Client: The target is a 4Fe4S-binding SPASM domain-containing protein from Petrotoga, possibly just one domain of it: MENVMIVPVISKDPTLALPNRDFFIVDEYQTAINSYQNGNKQEIDSVERLANQVLNAPPTCLYCGSGITEFVVDSEGDVFPCQLLVSNKNFLIGNVYDTKEKLRQLLITSKQKYSKIFDKTKDNECQNCFLQFFCRGCPIAPYLLGNSMHIPHESCQLLKEVVKNSILIKAEKDFVESNS

My starting design is a 64-residue minibinder: MSKKELVIRKFLRRLRKYHKELYGIEDDDDDDDLTDEEIKKYEEIGKEQYPKFMKFLEEIDDDN

Co-folded model of the target and the binder:
């Protein structure tokens, strides 16, 4: 039996921290789009970032890989699914000092649990969303802010409009450049 | 090449990269232009697997 490797991510990196992903930065992207449309052409890099994330993302049925392929380990060796849940004992997966066999089973259990929780194909709104396979929205962040495990409908609608606008702006820019 | 075609080709190149990775094909040519056969292949896959996203991309020029 091969050794189970845990690659913990103990990080404050915004790309790994769920509240700084698509859900919490939608207002920043909307502001950049408005600024670009009002003549601030230097905002094009900010506008393109969202379009490129969506167009370059590998398709997935999952919102994220936390508790499935990615784990966070705190200073006591306790393992959690993501940075947002560190030190929340309700989400403790295990400890790095457990036996290898016990820890392997706990990680398998975590993968099974979070593969169900993060499955976009089980959500009725996501089933009808054109971003279904490209969205990295986080169901955990709404829980921490408002005790709801559902992404607010208004936030999804705003994200869809922001993504549509950023892709249209990128398409215009790319078209102009290809014809110059 | 239209705005729509430029965006769609970017997405199809990413589908090619994803499918190569899924089948364990190591290849660092993910930025190479698609062949005519690859365009047809990945456009068909995109329409079958991601029909709502492909529909959105196909409608880009219609909304101008």
């Amino acid at each position: 039996m091969e050794n189970v490797m845990i690659v913990p991510v103990i990080s404050k990196d915004p790309t790994l921290a769920l509240p700084n992903r698509d859900f919490f930065i939608v207002d920043e992207y909307q502001t950049a789009i408005n600024s670009y449309q009002n003549g601030n052409k230097q905002e094009i890099d900010s506008v393109e970032r969202l379009a490129n994330q969506v167009l370059n993302a590998p398709p997935t049925c999952l919102y994220c890989g936390s508790g499935i392929t990615e784990f966070v380990v705190d200073s006591e060796g306790d393992v959690f699914p993501c940075q947002l849940l560190v030190s929340n004992k309700n989400f403790l997966i295990g400890n790095v000092y457990d036996t290898k066999e016990k820890l392997r089973q706990l990680l398998i259990t975590s993968k099974q649990k979070y593969s169900k929780i993060f499955d976009k194909t089980k959500d009725n709104e996501c089933q009808n969303c054109f971003l279904q396979f490209f969205c990295r929205g986080c169901p955990i962040a709404p829980y921490l802010l408002g005790n709801s495990m559902h992404i607010p409908h208004e936030s999804c609608q705003l994200l869809k409009e922001v993504v549509k606008n950023s892709i249209l702006i990128k398409a215009e820019k790319d078209f102009v450049e290809s014809n110059s | 090449m239209s705005k729509k075609e430029l965006v769609i080709r970017k997405f199809l190149r990413r589908l090619r990269k994803y499918h190569k990775e899924l089948y364990g094909i190591e290849d660092d040519d993910d930025d190479d232009d698609l062949t005519d056969e690859e365009i047809k292949k990945y456009e068909e896959i995109g329409k079958e697997q991601y029909p709502k996203f492909m529909k959105f991309l196909e409608e880009i020029d219609d909304d101008n």

Where does it sit?

Consultant: On a site of helices and loops, where the target's hydrophobic L55, P59, F130, F134 and F175 lie among polar residues such as N56, K170, E172 and D174. All structures and effects here are computed predictions, not measurements. Each step modifies the incumbent, the best design so far.

Client: Step 1 is L6N, F11W and Q49R. Binder L6 rests on target D174 and F175, F11 meets target F134, and Q49 grazes target F133. Would ordering this give me a better predicted binder?

Consultant: Yes, a better one, and it becomes the incumbent. N6 hydrogen-bonds to target S178, W11 reaches target L55 as well as F134, and R49 remains peripheral. The larger ring may cover more hydrophobic surface, but no replacement can take sole credit.

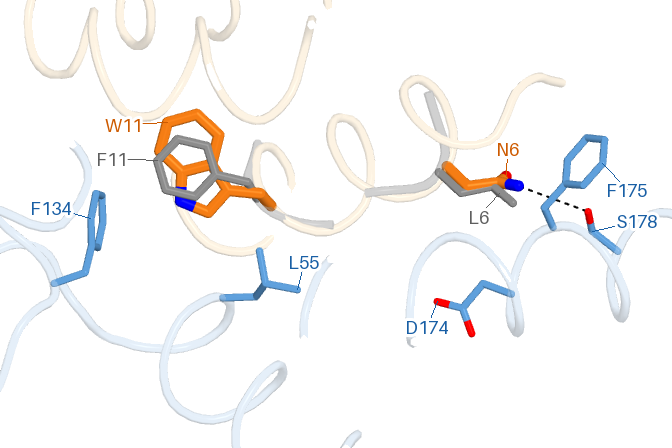
L6N and F11W, with old side chains gray, new ones orange, and target L55, F134, D174, F175 and S178 blue. Dashes in these pictures mark polar contacts in a single prediction; the discussion ignores those that don't recur across predictions.

Client: Step 2 is S2T, N6K and F56E. S2 grazes target F175, N6 bonds to target S178, and F56 lies against target F130, K164 and I167. Pick the word for predicted binding: stronger or weaker?

Consultant: Much weaker, with no reliable bound arrangement. Putting glutamate's charge against hydrophobic F130 and I167 is a plausible cause.

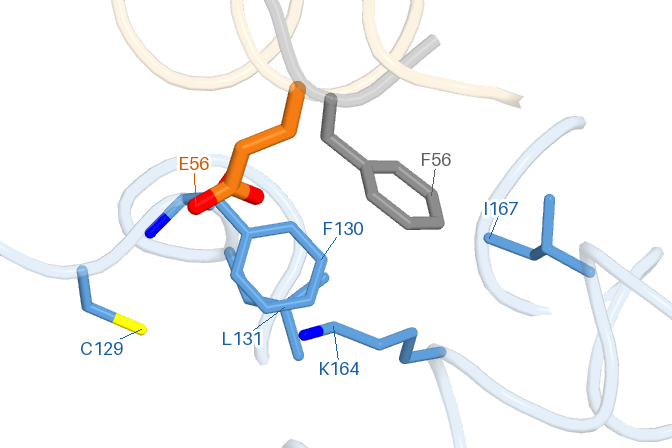
F56E, overlaid on the incumbent's pose, near target F130, K164 and I167.

Client: Step 3 is W11F and F53M. W11 contacts target L55 and F134, while F53 nestles among target V54, F130, L131 and F134. Harmful or helpful to the modelled complex?

Consultant: Very harmful. F11 loses target L55, and M53 keeps only target F130 and F134. A slender, flexible methionine probably fills this hollow less well than a ring, though both losses may matter.

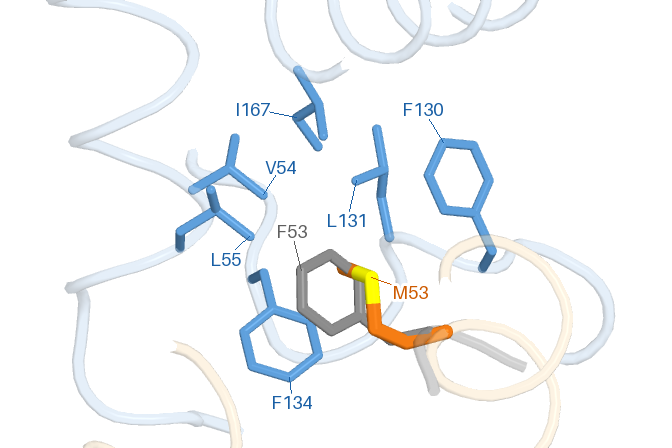
F53M among target V54, F130, L131 and F134.

Client: Step 4 is M1Q, R14L and F56W. M1 brushes target F175 and N179, R14 leans on target N56, and F56 on target F130, K164 and I167. Any binding benefit?

Consultant: None. It's a large predicted liability, and the binder's placement becomes uncertain. Leucine offers target N56 no polar side-chain partner, and tryptophan may be too bulky for its slot.

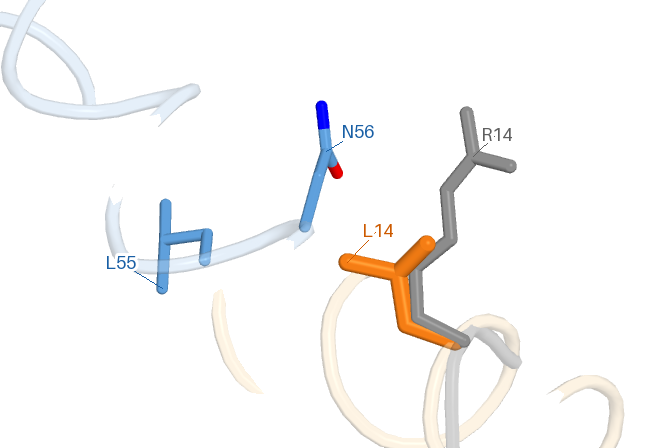
R14L, overlaid on the incumbent's pose, beside target L55 and N56.

Client: Step 5 is K3S, R14K and F53Y. K3 lies along target A171, E172 and F175, forming a salt bridge with E172. R14 meets target N56, and F53 fills the hydrophobic hollow. Is this a stronger or weaker binder than the incumbent?

Consultant: Far weaker in the prediction, without a dependable pose. Serine cannot keep the salt bridge, and tyrosine may bury a hydroxyl without a partner.

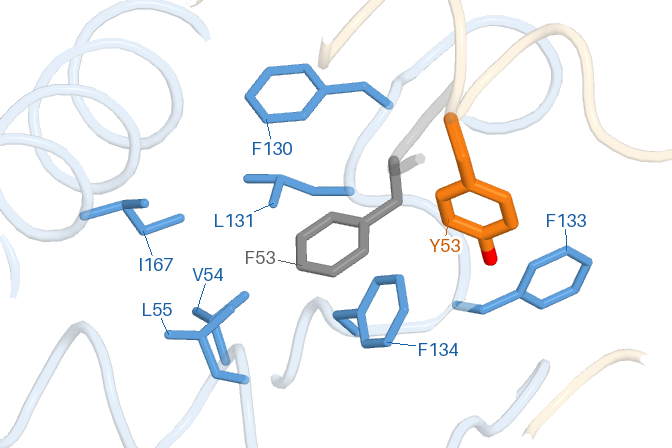
F53Y with target V54, F130, L131 and F134.

Client: Step 6 is K3Y, Y50E and F56I. K3 pairs with target E172, Y50 covers target P59, F133 and F134, and F56 meets target F130, K164 and I167. How is the thermodynamic favourability of binding affected?

Consultant: It is predicted to fall sharply, and no convincing complex emerges. Giving up a salt bridge and two aromatic contacts together probably costs too much.

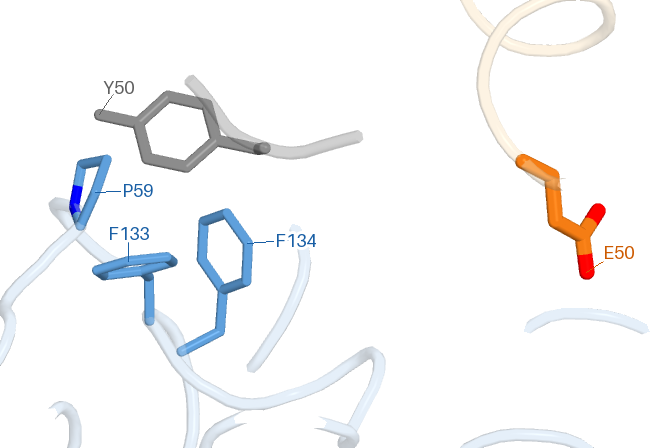
Y50E, overlaid on the incumbent's pose, against target P59, F133 and F134.

Client: Step 7 is K10H, F53Y and L57F. K10 forms a salt bridge with target D174 but sits near the like charge of target K170. F53 occupies the hollow, and L57 skims target L55 and I167. Would ordering this give me a better binder?

Consultant: No, a much worse one is expected, with no trustworthy placement. Tyrosine's hydroxyl is again a suspect, though the other replacements cloud the picture.

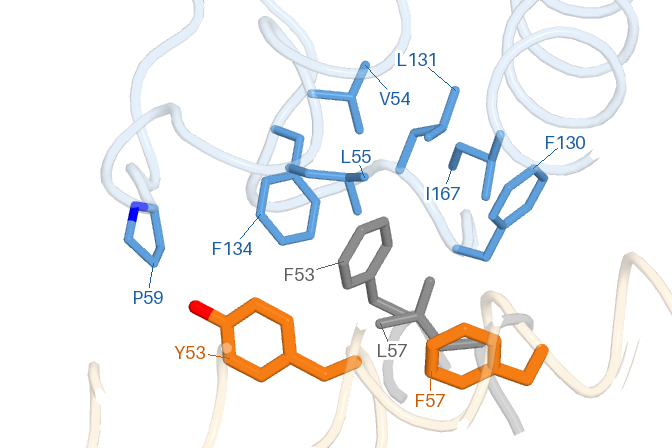
F53Y and L57F near target L55, F130, F134 and I167.

Client: Step 8 is K3F, Y18H and L57F. K3 pairs with target E172, Y18 rests on target P58 and P59, and L57 skims target L55 and I167. Which word fits predicted binding, stronger or weaker?

Consultant: Weaker, by a lot. F3 keeps its neighbours but loses the salt bridge, F57 only brushes target L55, and binder V7 loses its contact with that leucine. H18 gains hydrogen bonds to the target backbone at N56 and A57, apparently too little to compensate.

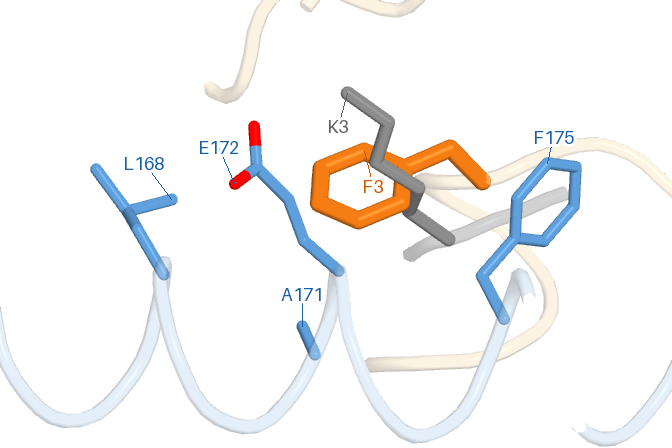
K3F beside target A171, E172 and F175.

Client: Step 9 is R49A and L57A. R49 only grazes target F133, and L57 only grazes target L55 and I167. Harmful or helpful?

Consultant: Very harmful to the predicted complex, whose arrangement becomes unreliable. Such faint contacts don't explain it. Perhaps one of these side chains supports the binder's own fold.

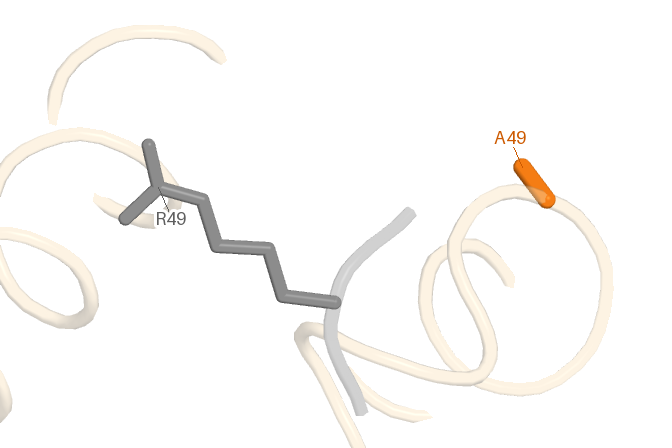
R49A, overlaid on the incumbent's pose, with no target residue close enough to draw.

Client: Step 10 is N6L and K10Q. N6 bonds to target S178, while K10 pairs with target D174 close to target K170. Any binding benefit?

Consultant: Yes, a predicted benefit, making this the incumbent, with W11 and R49 retained. L6 returns to target D174 and F175. Q10 hydrogen-bonds to target N52, N56 and K170 and touches L55. A neutral amide can both donate and accept hydrogen bonds and probably relieves repulsion, though leucine may share the credit.

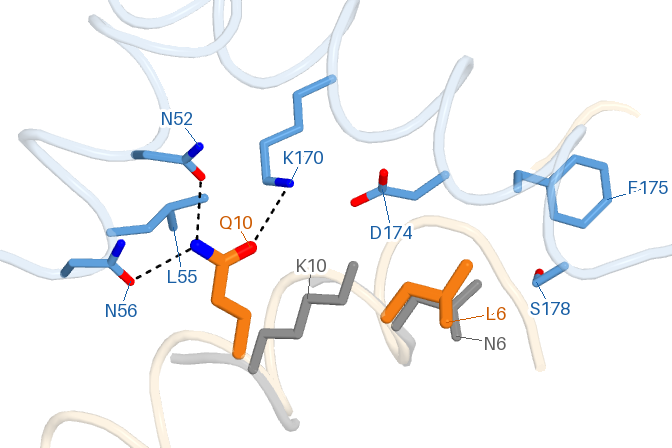
K10Q and N6L with target N52, N56, K170, D174 and F175.

Client: Step 11 is Q10A, R14K and Y18Q. Q10 makes those hydrogen bonds, R14 now bonds to the backbone of target N56, and Y18 covers target P58 and P59. Stronger or weaker than the incumbent?

Consultant: Weaker, as modelled. A10 has no lasting contact, and K14 touches target N56 without the bond. Q18 leaves the prolines for a backbone bond to target A57. Lost hydrogen bonds and lost ring packing could both contribute.

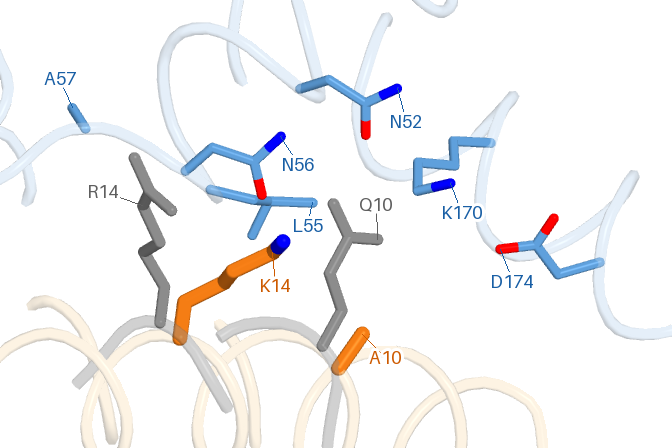
R14K and Q10A near target N52, L55, N56 and K170.

Client: Step 12 is S2L, Q10I and F53Y. S2 brushes target F175, Q10 bonds to target N52, N56 and K170, and F53 contacts target V54, L55, F130, L131 and F134. What happens to the favourability of binding?

Consultant: The prediction has it dropping steeply, with no settled pose. Isoleucine cannot replace the amide's bonds. Every variant with Y53 has fared badly, suggesting the hollow dislikes a hydroxyl, although that replacement never appears alone.

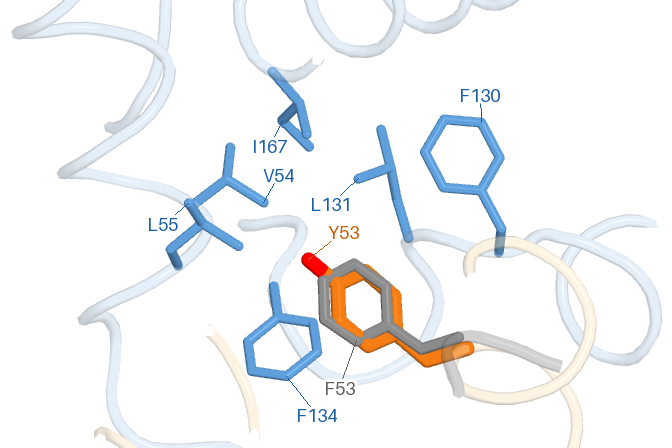
F53Y surrounded by target V54, L55, F130, L131 and F134.

Client: Step 13 is W11F, Y18I and Y50F. W11 touches target F134, Y18 target P58 and P59, and Y50 target P59, F133 and F134. Would ordering this improve on my current binder?

Consultant: No, it is predicted to be worse. F11 and F50 keep the same partners, while I18 retains only target P59. Each side chain shrinks, so less surface may be buried.

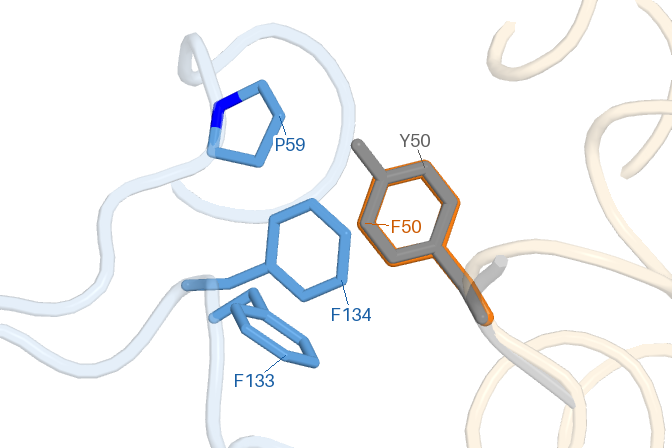
Y50F against target P59, F133 and F134.

Client: Step 14 is S2T and R14Q. S2 grazes target F175, and R14 lies against target N56, bonding to its backbone. Stronger or weaker predicted binding?

Consultant: Neither; about equal, so the incumbent stays. T2 remains marginal, while Q14 keeps the backbone bond and also touches target A57. That suggests hydrogen bonding matters more here than positive charge.

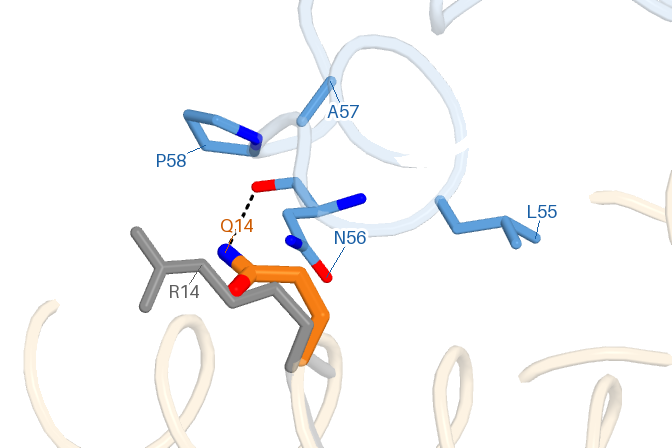
R14Q beside target N56 and A57.

Client: Step 15 is S2F, W11Y and F53N. S2 brushes target F175, W11 meets target F134, and F53 fills the hollow. Harmful or helpful to the complex?

Consultant: Severely harmful by prediction, leaving the binder's position in doubt. A small, polar asparagine probably leaves the hollow underfilled and is costly to remove from water.

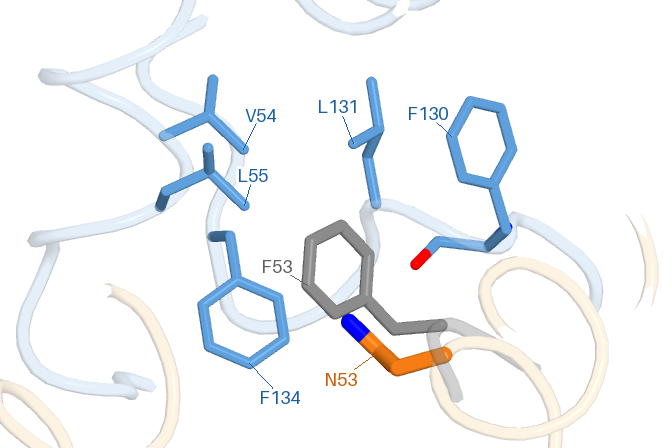
F53N, overlaid on the incumbent's pose, among target V54, L55, F130, L131 and F134.

Client: Step 16 is L6Y, F56L and I60N. L6 rests on target D174 and F175, F56 on target F130, K164 and I167, and I60 on target L168. Any benefit to binding?

Consultant: None. It's a major computed liability, with no credible docking arrangement. Several hydrophobic contacts change together, and any of them could be responsible.

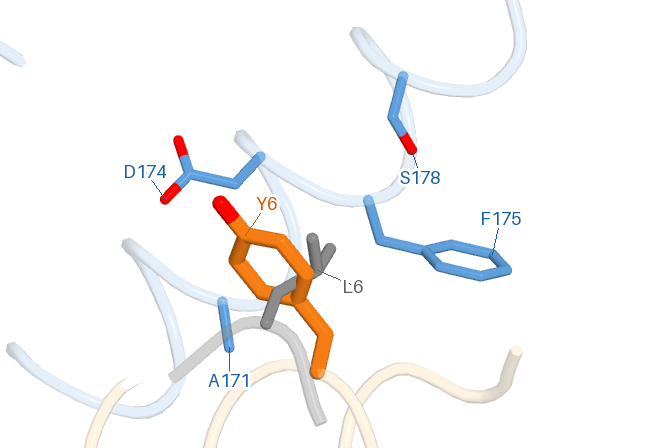
L6Y, overlaid on the incumbent's pose, near target D174, F175 and S178.

Client: Step 17 is L6F and R14L. L6 contacts target D174 and F175, and R14 bonds to the backbone of target N56. Stronger or weaker than the incumbent?

Consultant: Far weaker, as predicted. F6 adds target S178, while L14 loses the bond and moves to target L55. Elsewhere, binder K3, V7 and Q10 lose target A171, L55 and N52 respectively. Extra bulk or the missing bond may shift the binder's first helix.

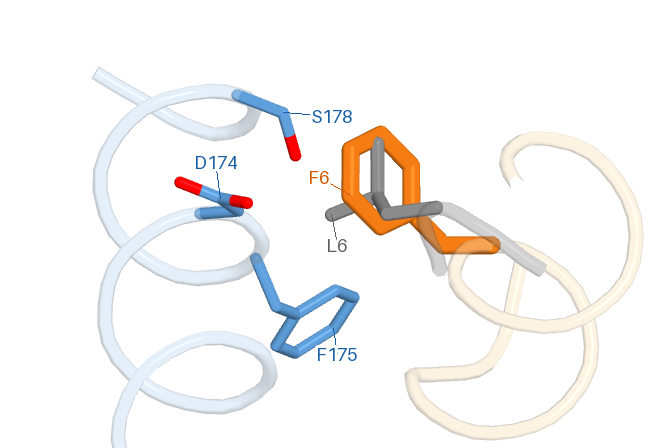
L6F beside target D174, F175 and S178.

Client: Which design comes out best overall?

Consultant: The incumbent from step 10, predicted to bind far better than the start. It carries K10Q, F11W and Q49R: MSKKELVIRQWLRRLRKYHKELYGIEDDDDDDDLTDEEIKKYEEIGKERYPKFMKFLEEIDDDN

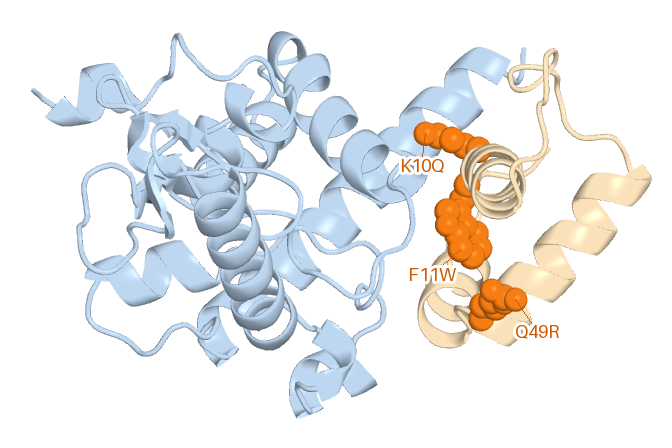
The whole final complex, with the target pale blue, the binder pale orange, and the side chains from K10Q, F11W and Q49R as orange spheres.

Client: What does this target want from a binder?

Consultant: The predictions favour an aromatic centre, though grouped replacements make each preference an inference. Binder F53 fills the hollow around target F130 and F134, flanked by W11, Y50 and F56. Binder Y18 covers the target's prolines, while L6, V7 and I60 add aliphatic packing.

Around that centre, they favour a positive residue at binder position 3 for target E172, a neutral amide at 10, and arginine or glutamine at 14 to bond to the backbone of target N56. They argue against polar groups at binder position 53, exchanging either F53 or F56, leucine at 14, and trimming R49 and L57 together just because their contacts look slight.